A cysteine, set in a loop between a phenylalanine and a proline, marks the binding site on a sulfurtransferase TusA family protein from a Candidatus Rokubacteria bacterium. Neighboring helices supply most of the remaining surface. The binder is a nanobody. All structures and binding outcomes here are computed, not measured.

Target sequence: MPGADLKLDCVGLFCPMPVLKTREAMRRLEPGQILEMTSDDPASEADVRSWTTRTGNELMEIDRNGATFRFLIRKAR

Starting nanobody sequence: QVQLQESGGGLVQPGGSLRLSCAASGDISDFLLLGWYRQSPGKQRELVATIHHSGYRRHVYSVKGRFTISRENAKNAWYLQMNSLKPEDTGVYYCHAISWEFDESWGQGTQVTVSS

Modelled complex:
Amino acid sequence: MPGADLKLDCVGLFCPMPVLKTREAMRRLEPGQILEMTSDDPASEADVRSWTTRTGNELMEIDRNGATFRFLIRKAR
Amino acid sequence: QVQLQESGGGLVQPGGSLRLSCAASGDISDFLLLGWYRQSPGKQRELVATIHHSGYRRHVYSVKGRFTISRENAKNAWYLQMNSLKPEDTGVYYCHAISWEFDESWGQGTQVTVSS
């Protein structure tokens, strides 16, 4: 799997904070670069799926280990 | 910006119930998060409950089991059912909405007073 260009830890945060921080982190990336975001908020999968669809960014991967989600998101051109 | 208006506040005895309503001026089906906050005199505004666009609901510990947030997209409204009210629940209650652009909208507030 491609490595991430930036890692963002949102464990302990609740909606809207993980997605808000994802947007802020994406501003630091160039098109094509990859953000890894981790979260233990049950709402995060639905938020990330909707946010990436709305913004046109690519949701590359969702992994779950226990209560923790790991998302890989590629910034759109 | 969507405009929000609360209703349903009032004076109630401990152990009583109230139902707060938030009416929105526009379509709420496309918001990230809808919620209720409250503020007691001299204190900061605090979260009470949220309802997520996926339907997931969150209530803060102090109100869990007593308050229930719900929504009616067709009426552009959401609600807070408050049961087993305590004097500590006294305050001004505000409805709150967060768009997918993270714009926040607030109501003007409705007073809830629980007399001891």
């Amino acid at each position: 799997m491609p490595g991430a260009d930036l890692k963002l830890d949102c464990v302990g945060l609740f909606c809207p904070m993980p997605v808000l921080k994802t947007r802020e982190a994406m501003r630091r990336l160039e098109p094509g670069q990859i953000l890894e975001m981790t979260s233990d908020d049950p709402a995060s999968e639905a938020d990330v799926r909707s946010w990436t669809t709305r913004t046109g960014n690519e949701l590359m991967e969702i992994d779950r280990n226990g209560a923790t989600f790991r998302f890989l998101i590629r910034k759109a051109r | 910006q969507v405009q929000l208006q609360e209703s349903g506040g009032g004076l109630v005895q401990p152990g009583g119930s109230l139902r707060l309503s938030c009416a929105a001026s526009g379509d709420i089906s496309d918001f990230l998060l809808l919620g209720w906050y409250r503020q007691s005199p001299g204190k900061q505004r605090e979260l009470v409950a949220t309802i997520h666009h996926s339907g997931y609901r969150r209530h803060v510990y102090s109100v869990k089991g007593r308050f229930t947030i719900s929504r009616e997209n067709a009426k552009n409204a959401w609600y807070l059912q408050m049961n087993s009210l305590k004097p500590e629940d006294t305050g001004v209650y505000y409805c709150h909405a967060i768009s997918w652009e993270f714009d926040e909208s607030w109501g003007q507030g409705t007073q809830v007073t629980v007399s001891s």

Numbering runs sequentially along each chain, not by an antibody scheme. Every mutation is in the nanobody, and each variant is compared with the baseline, the best design up to that point.

W100→F changes a CDR3 tryptophan that lies against target helix residues S50, W51 and R54. The predicted effect on binding is a large reduction. The smaller ring keeps S50 and R54 but loses W51, and binder L32 and H53 also lose packing, suggesting that the broad indole helps seat the nanobody.

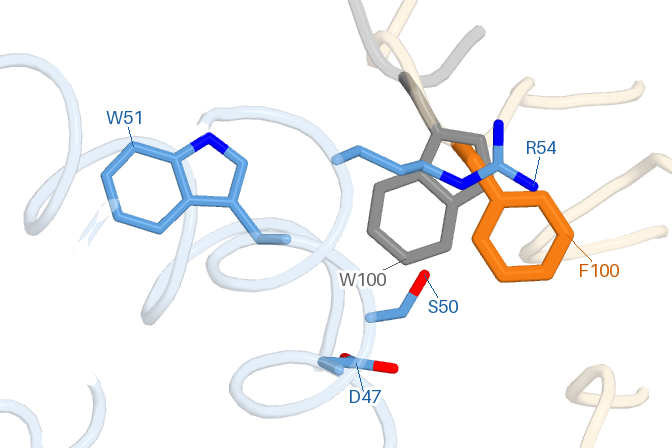
W100→F is shown with target D47, S50, W51 and R54, with the old side chain gray, the new one orange and target residues blue. Throughout, dashed lines are the polar contacts of just the one model drawn; the text counts only contacts that most of the models share.

The next variant combines L33→R in CDR1 with H52→N and R58→Y in CDR2. L33 touches target C15, H52 touches C15 and A43 and hydrogen-bonds to D47, and R58 rests on F14. Versus the baseline, this is predicted to be about an equally good binder, and it is not kept. R33 adds target P16 and a hydrogen bond to the C15 backbone, N52 retains only the D47 bond, and Y58 leaves F14. Gains and losses may cancel.

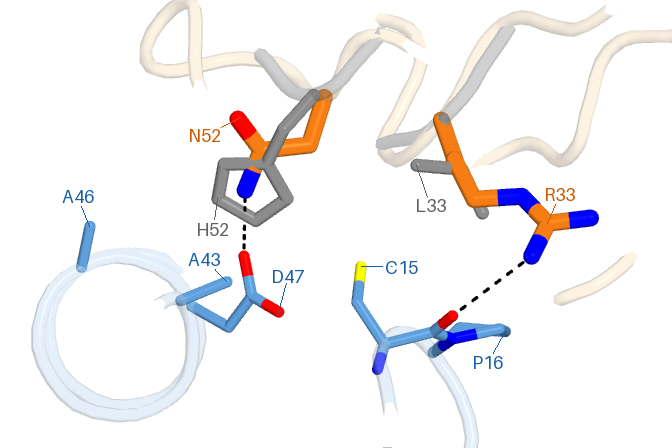
H52→N and L33→R are shown with target C15, P16, A43, A46 and D47.

H52→S, W100→Y and F102→W alter the histidine at target D47, the tryptophan at target W51, and a CDR3 phenylalanine nestled against target P16, V19, L20 and R23. Under these mutations, the interface is expected to become much weaker. No reliable pose emerges, so the loss cannot be traced to any one of them.

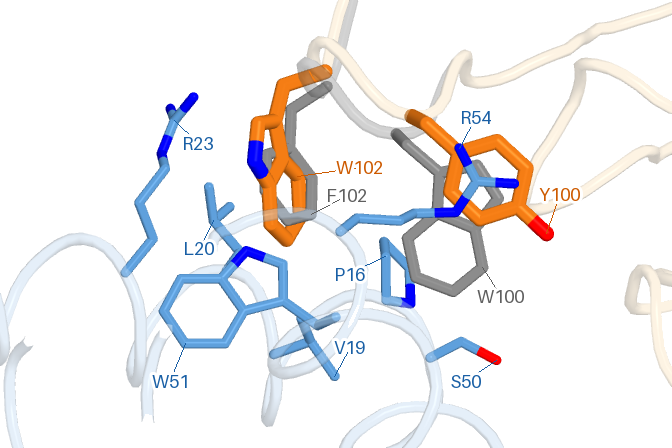
F102→W and W100→Y, laid onto the earlier design's pose, are shown with target P16, V19, L20, R23, S50, W51 and R54.

H53→R and R58→L both fall in CDR2, where H53 touches target A46 and hydrogen-bonds to D47, and R58 meets F14. In comparison to the baseline, this binder shows a large loss of predicted affinity. Arginine could in principle pair with target D47, but the placement is too uncertain to reveal contacts or a cause.

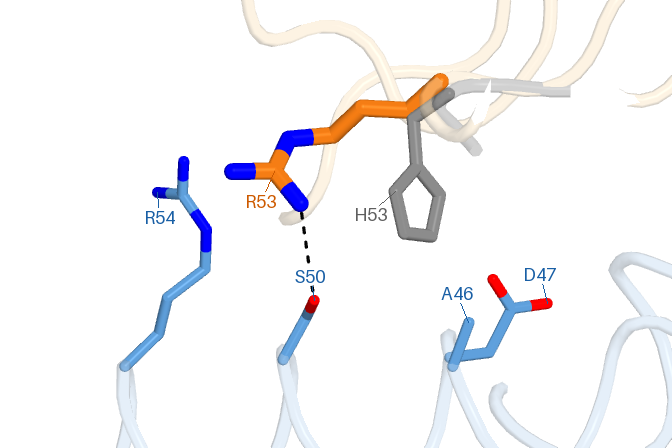
H53→R is shown with target A46, D47, S50 and R54.

L32→I changes a CDR1 leucine on target C15 and P16, while E104→Q neutralizes a CDR3 residue with no stable target contact. The pair strengthens the modelled interaction and becomes the baseline. I32 keeps both contacts and adds target D47, while Q104 stays clear. Binder E101 gains a salt bridge to target R23, and binder D30 loses one to R54. Isoleucine's branching near the backbone may fit better, although this variant does not separate the mutations.

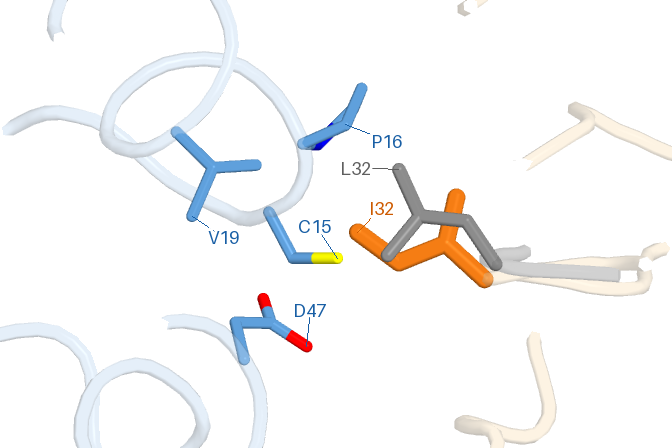
L32→I is shown with target C15, P16, V19 and D47.

Here H53→Y and E101→L are examined, replacing the histidine on target A46 and D47 and the CDR3 glutamate paired with target R23. Predicted binding is greatly diminished, and the nanobody finds no dependable position. Leucine cannot form the salt bridge, but its share of the loss is unknown.

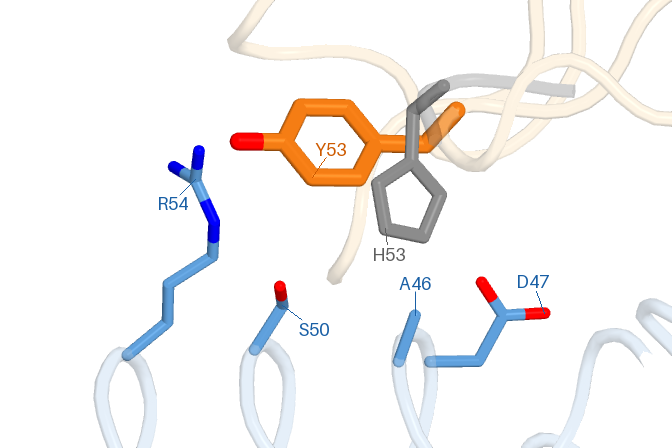
H53→Y is shown with target A46, D47, S50 and R54.

H53→Y is next paired with R58→W, changing the residues that meet target A46, D47 and F14. The computed effect, judged against the baseline, is a large reduction in binding. Y53 gives up A46 and D47 and only grazes target S50 and R54, while W58 makes no lasting contact. Neither larger ring appears to find a surface to cover.

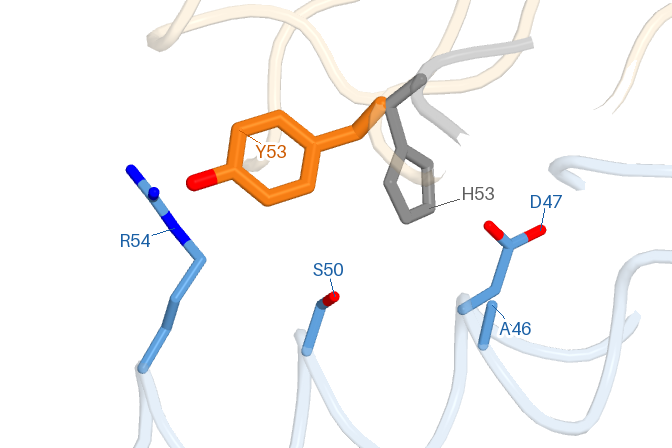
H53→Y is shown with target A46, D47, S50 and R54.

W100→E puts an acid in place of the tryptophan on target S50, W51 and R54. This variant is predicted to be the weaker binder. E100 forms a salt bridge with R54 but loses S50 and W51, and binder I32 loses its contacts. Charge pairing seems to repay only part of what the indole provides.

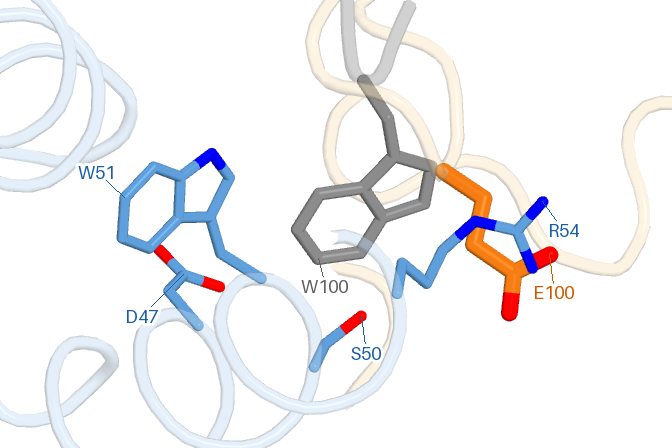
W100→E is shown with target D47, S50, W51 and R54.

Y56→F, R58→Y and F102→Y change a CDR2 tyrosine with no steady contact, the arginine on target F14, and the phenylalanine on target P16, V19, L20 and R23. The modelled interface becomes much weaker, with no trustworthy pose. A hydroxyl at binder position 102 may suit that largely nonpolar patch poorly, but it is not tested alone.

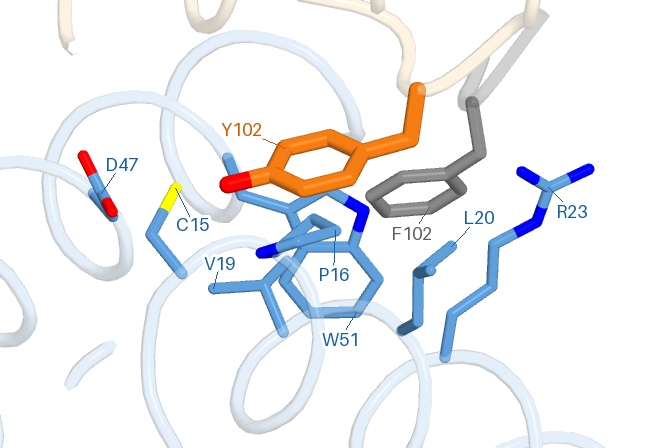
F102→Y is shown with target C15, P16, V19, L20, R23, D47 and W51.

H52→R lengthens a side chain that touches target C15 and A43 and hydrogen-bonds to D47. Compared with the baseline, the binder loses predicted affinity. R52 keeps C15 and A43 but trades D47 for a salt bridge with target D41, and binder E101 loses its bridge to target R23. The long side chain may fit awkwardly here despite finding a charged partner.

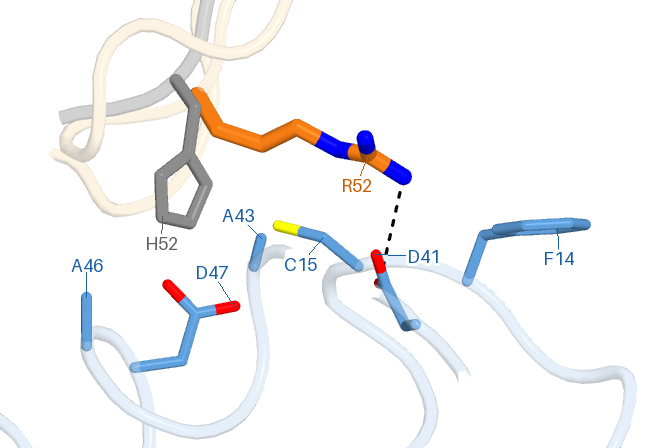
H52→R is shown with target F14, C15, D41, A43, A46 and D47.

Y56→D, R58→Y and F102→L again replace the free tyrosine, the arginine on target F14 and the phenylalanine on the target patch around V19. Together they weaken the computed interaction. D56 and Y58 have no stable contacts, and L102 holds target P16 and L20 but not V19 or R23. Reduced coverage of that patch plausibly contributes.

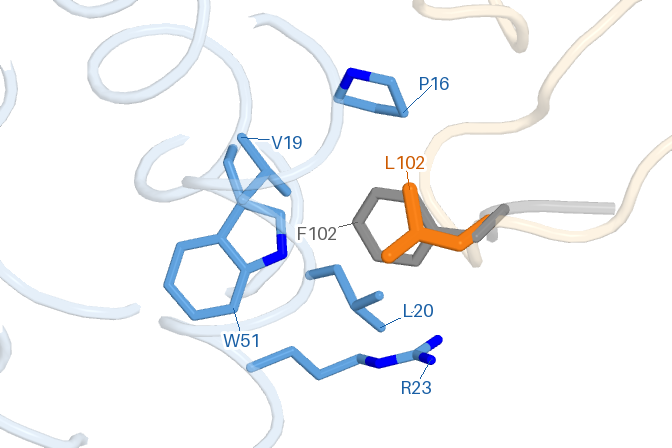
F102→L is shown with target P16, V19, L20, R23 and W51.

Here L33→Q is examined, making a side chain on target C15 polar. Predicted binding is sharply diminished. Q33 moves to target P16, and binder I32 loses C15 and D47. Leucine probably helps both itself and its neighbor stay seated on the cysteine.

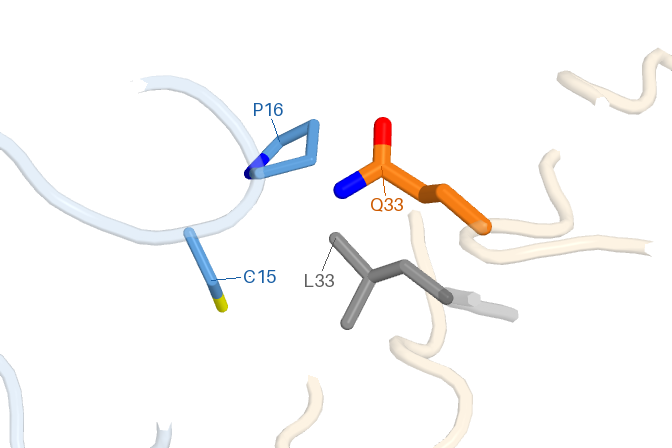
L33→Q is shown with target C15 and P16.

S29→D in CDR1 accompanies S54→A and Y56→F in CDR2. Binder S29 brushes target R54, binder S54 brushes target A46, and Y56 has no steady contact. The predicted effect is an improvement, and all three enter the baseline. D29 makes a backbone hydrogen bond with target R54, A54 still only skims A46, and F56 settles on target A43, though binder E101 loses its salt bridge. An acid near arginine and a nonpolar ring on alanine are both reasonable matches, but neither can be credited alone.

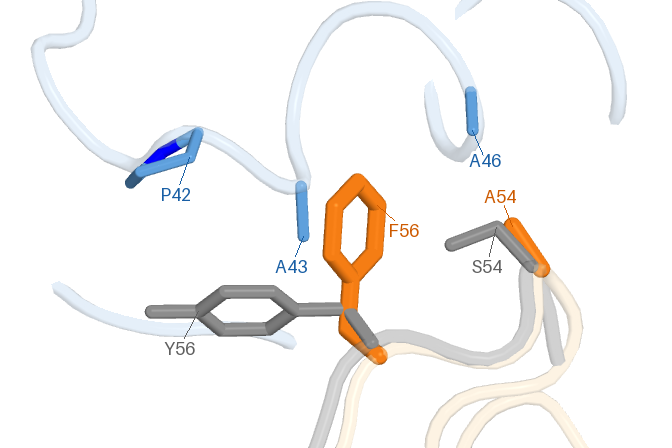
Y56→F and S54→A are shown with target P42, A43 and A46.

I32→L restores the original residue where isoleucine touches target C15, P16 and D47. Versus the baseline, this is the weaker binder in the model. Leucine keeps C15 and P16 but loses D47. Since the two residues are isomers, this isolated change points to a preference for isoleucine's shape.

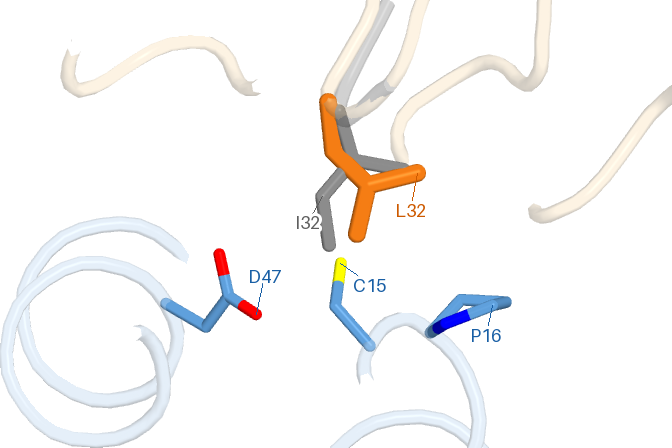
I32→L is shown with target C15, P16 and D47.

D29→N, R58→G and I98→S change the aspartate bonded to target R54, an arginine without steady contact in this baseline, and a CDR3 isoleucine on target P16. The interface is expected to become much weaker. N29 keeps the backbone hydrogen bond, G58 has no stable contact, and S98 scarcely reaches P16. Lost cover over the proline is a possible cause, as are the removed charges and glycine's flexibility.

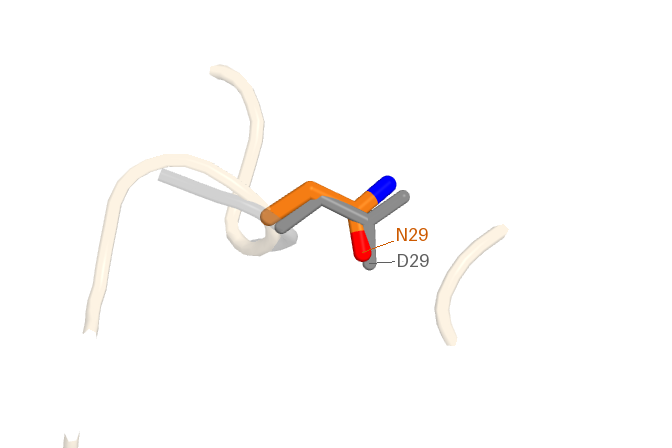
D29→N is shown with no target residue close enough to be drawn.

H52→T shortens the residue that touches target C15, A43 and D47 and hydrogen-bonds to the last of these. This binder shows a large gain in predicted affinity and becomes the baseline. T52 keeps C15 and A43, but both it and binder H53 let go of D47. Binder I32 gains target V19, and binder D30 regains its salt bridge with R54. Those two gains also appear with H52→R, so contacts alone do not explain the result. Threonine's compact, branched shape may simply fit better.

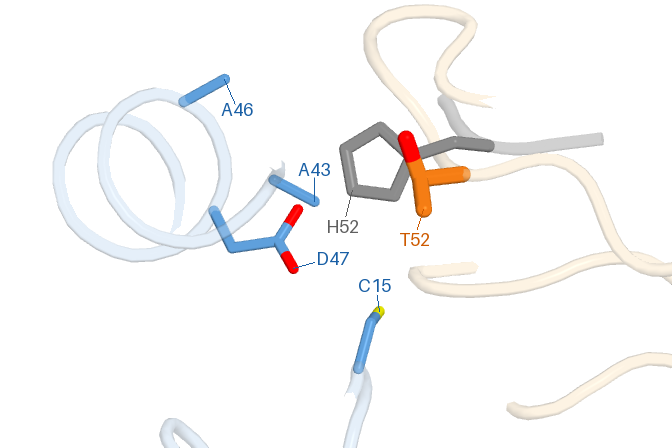
H52→T is shown with target C15, A43, A46 and D47.

L33→Y puts an aromatic ring in place of the leucine on target C15. It greatly weakens the predicted interaction. Y33 keeps C15, adds target P16 and D47, and hydrogen-bonds to D47. These added contacts do not account for the loss, which may reflect crowding or the cost of burying polar groups.

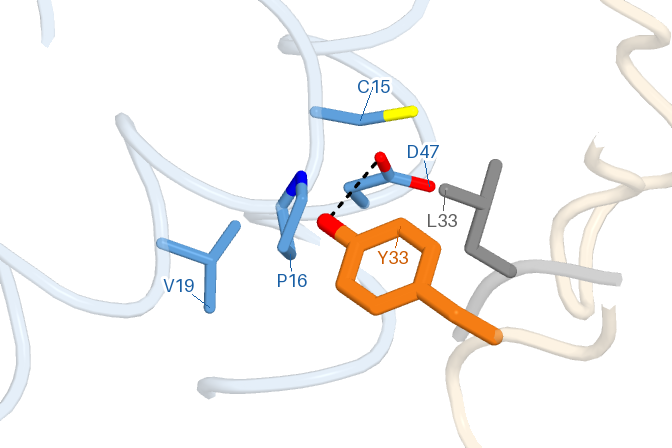
L33→Y is shown with target C15, P16, V19 and D47.

Here I32→W and H53→A are examined. I32 sits among target C15, P16, V19 and D47, while H53 now only grazes S50. Predicted binding is greatly diminished, and no convincing pose remains. Tryptophan may be too bulky for the isoleucine's place, though the alanine could also contribute.

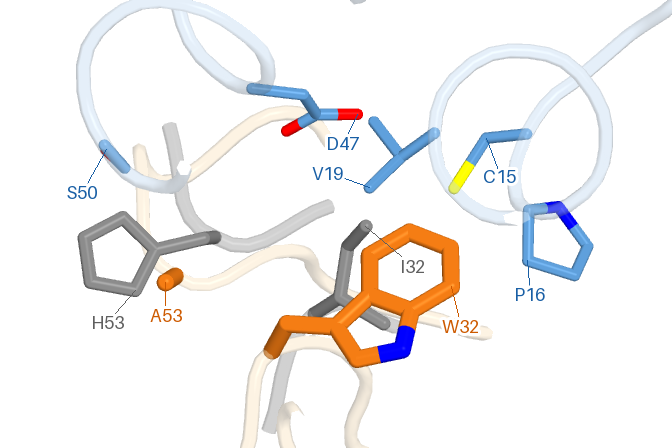
I32→W and H53→A are shown with target C15, P16, V19, D47 and S50.

The best design overall carries S29→D, L32→I, H52→T, S54→A, Y56→F and E104→Q. It is predicted to bind far better than the starting nanobody, with a confidently modelled interface.

Final sequence: QVQLQESGGGLVQPGGSLRLSCAASGDIDDFILLGWYRQSPGKQRELVATITHAGFRRHVYSVKGRFTISRENAKNAWYLQMNSLKPEDTGVYYCHAISWEFDQSWGQGTQVTVSS

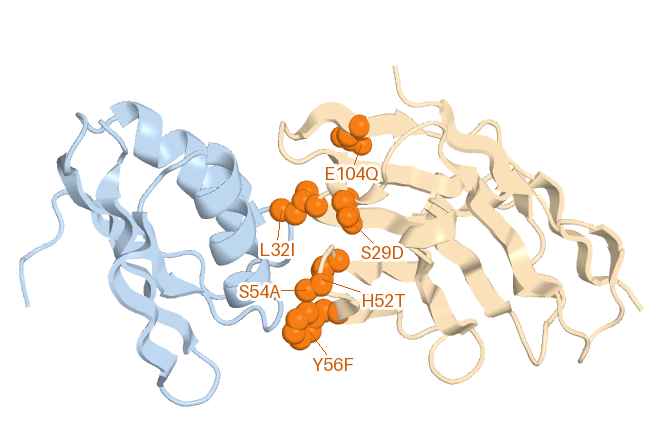
The whole final complex is shown with the target pale blue, the binder pale orange and the side chains that differ from the start as orange spheres.

For this target, the predictions favor compact, largely nonpolar cover around its C15 and P16. Binder I32, L33 and I98 provide it, with T52 spanning target C15 and A43. Isoleucine at 32, leucine at 33 and threonine at 52 each have support from single mutations. The target helices appear to want aromatic rings: binder W100 across D47, S50, W51 and R54, and binder F102 on V19, L20, R23 and the adjoining P16. At the edges, binder F56 covers target P42 and A43, R58 rests on F14, D30 pairs with R54, and E101 makes a backbone hydrogen bond with R23, although their separate contributions are untested.

The predictions argue against phenylalanine or glutamate at binder position 100, glutamine or tyrosine at 33, and arginine at 52. Replacements at 53, 98 and 102 and tryptophan at 32 fare poorly too, but are tested only alongside other mutations. A new salt bridge or hydrogen bond does not reliably improve modelled binding here, and a close fit appears to matter more than a hydrogen bond to target D47.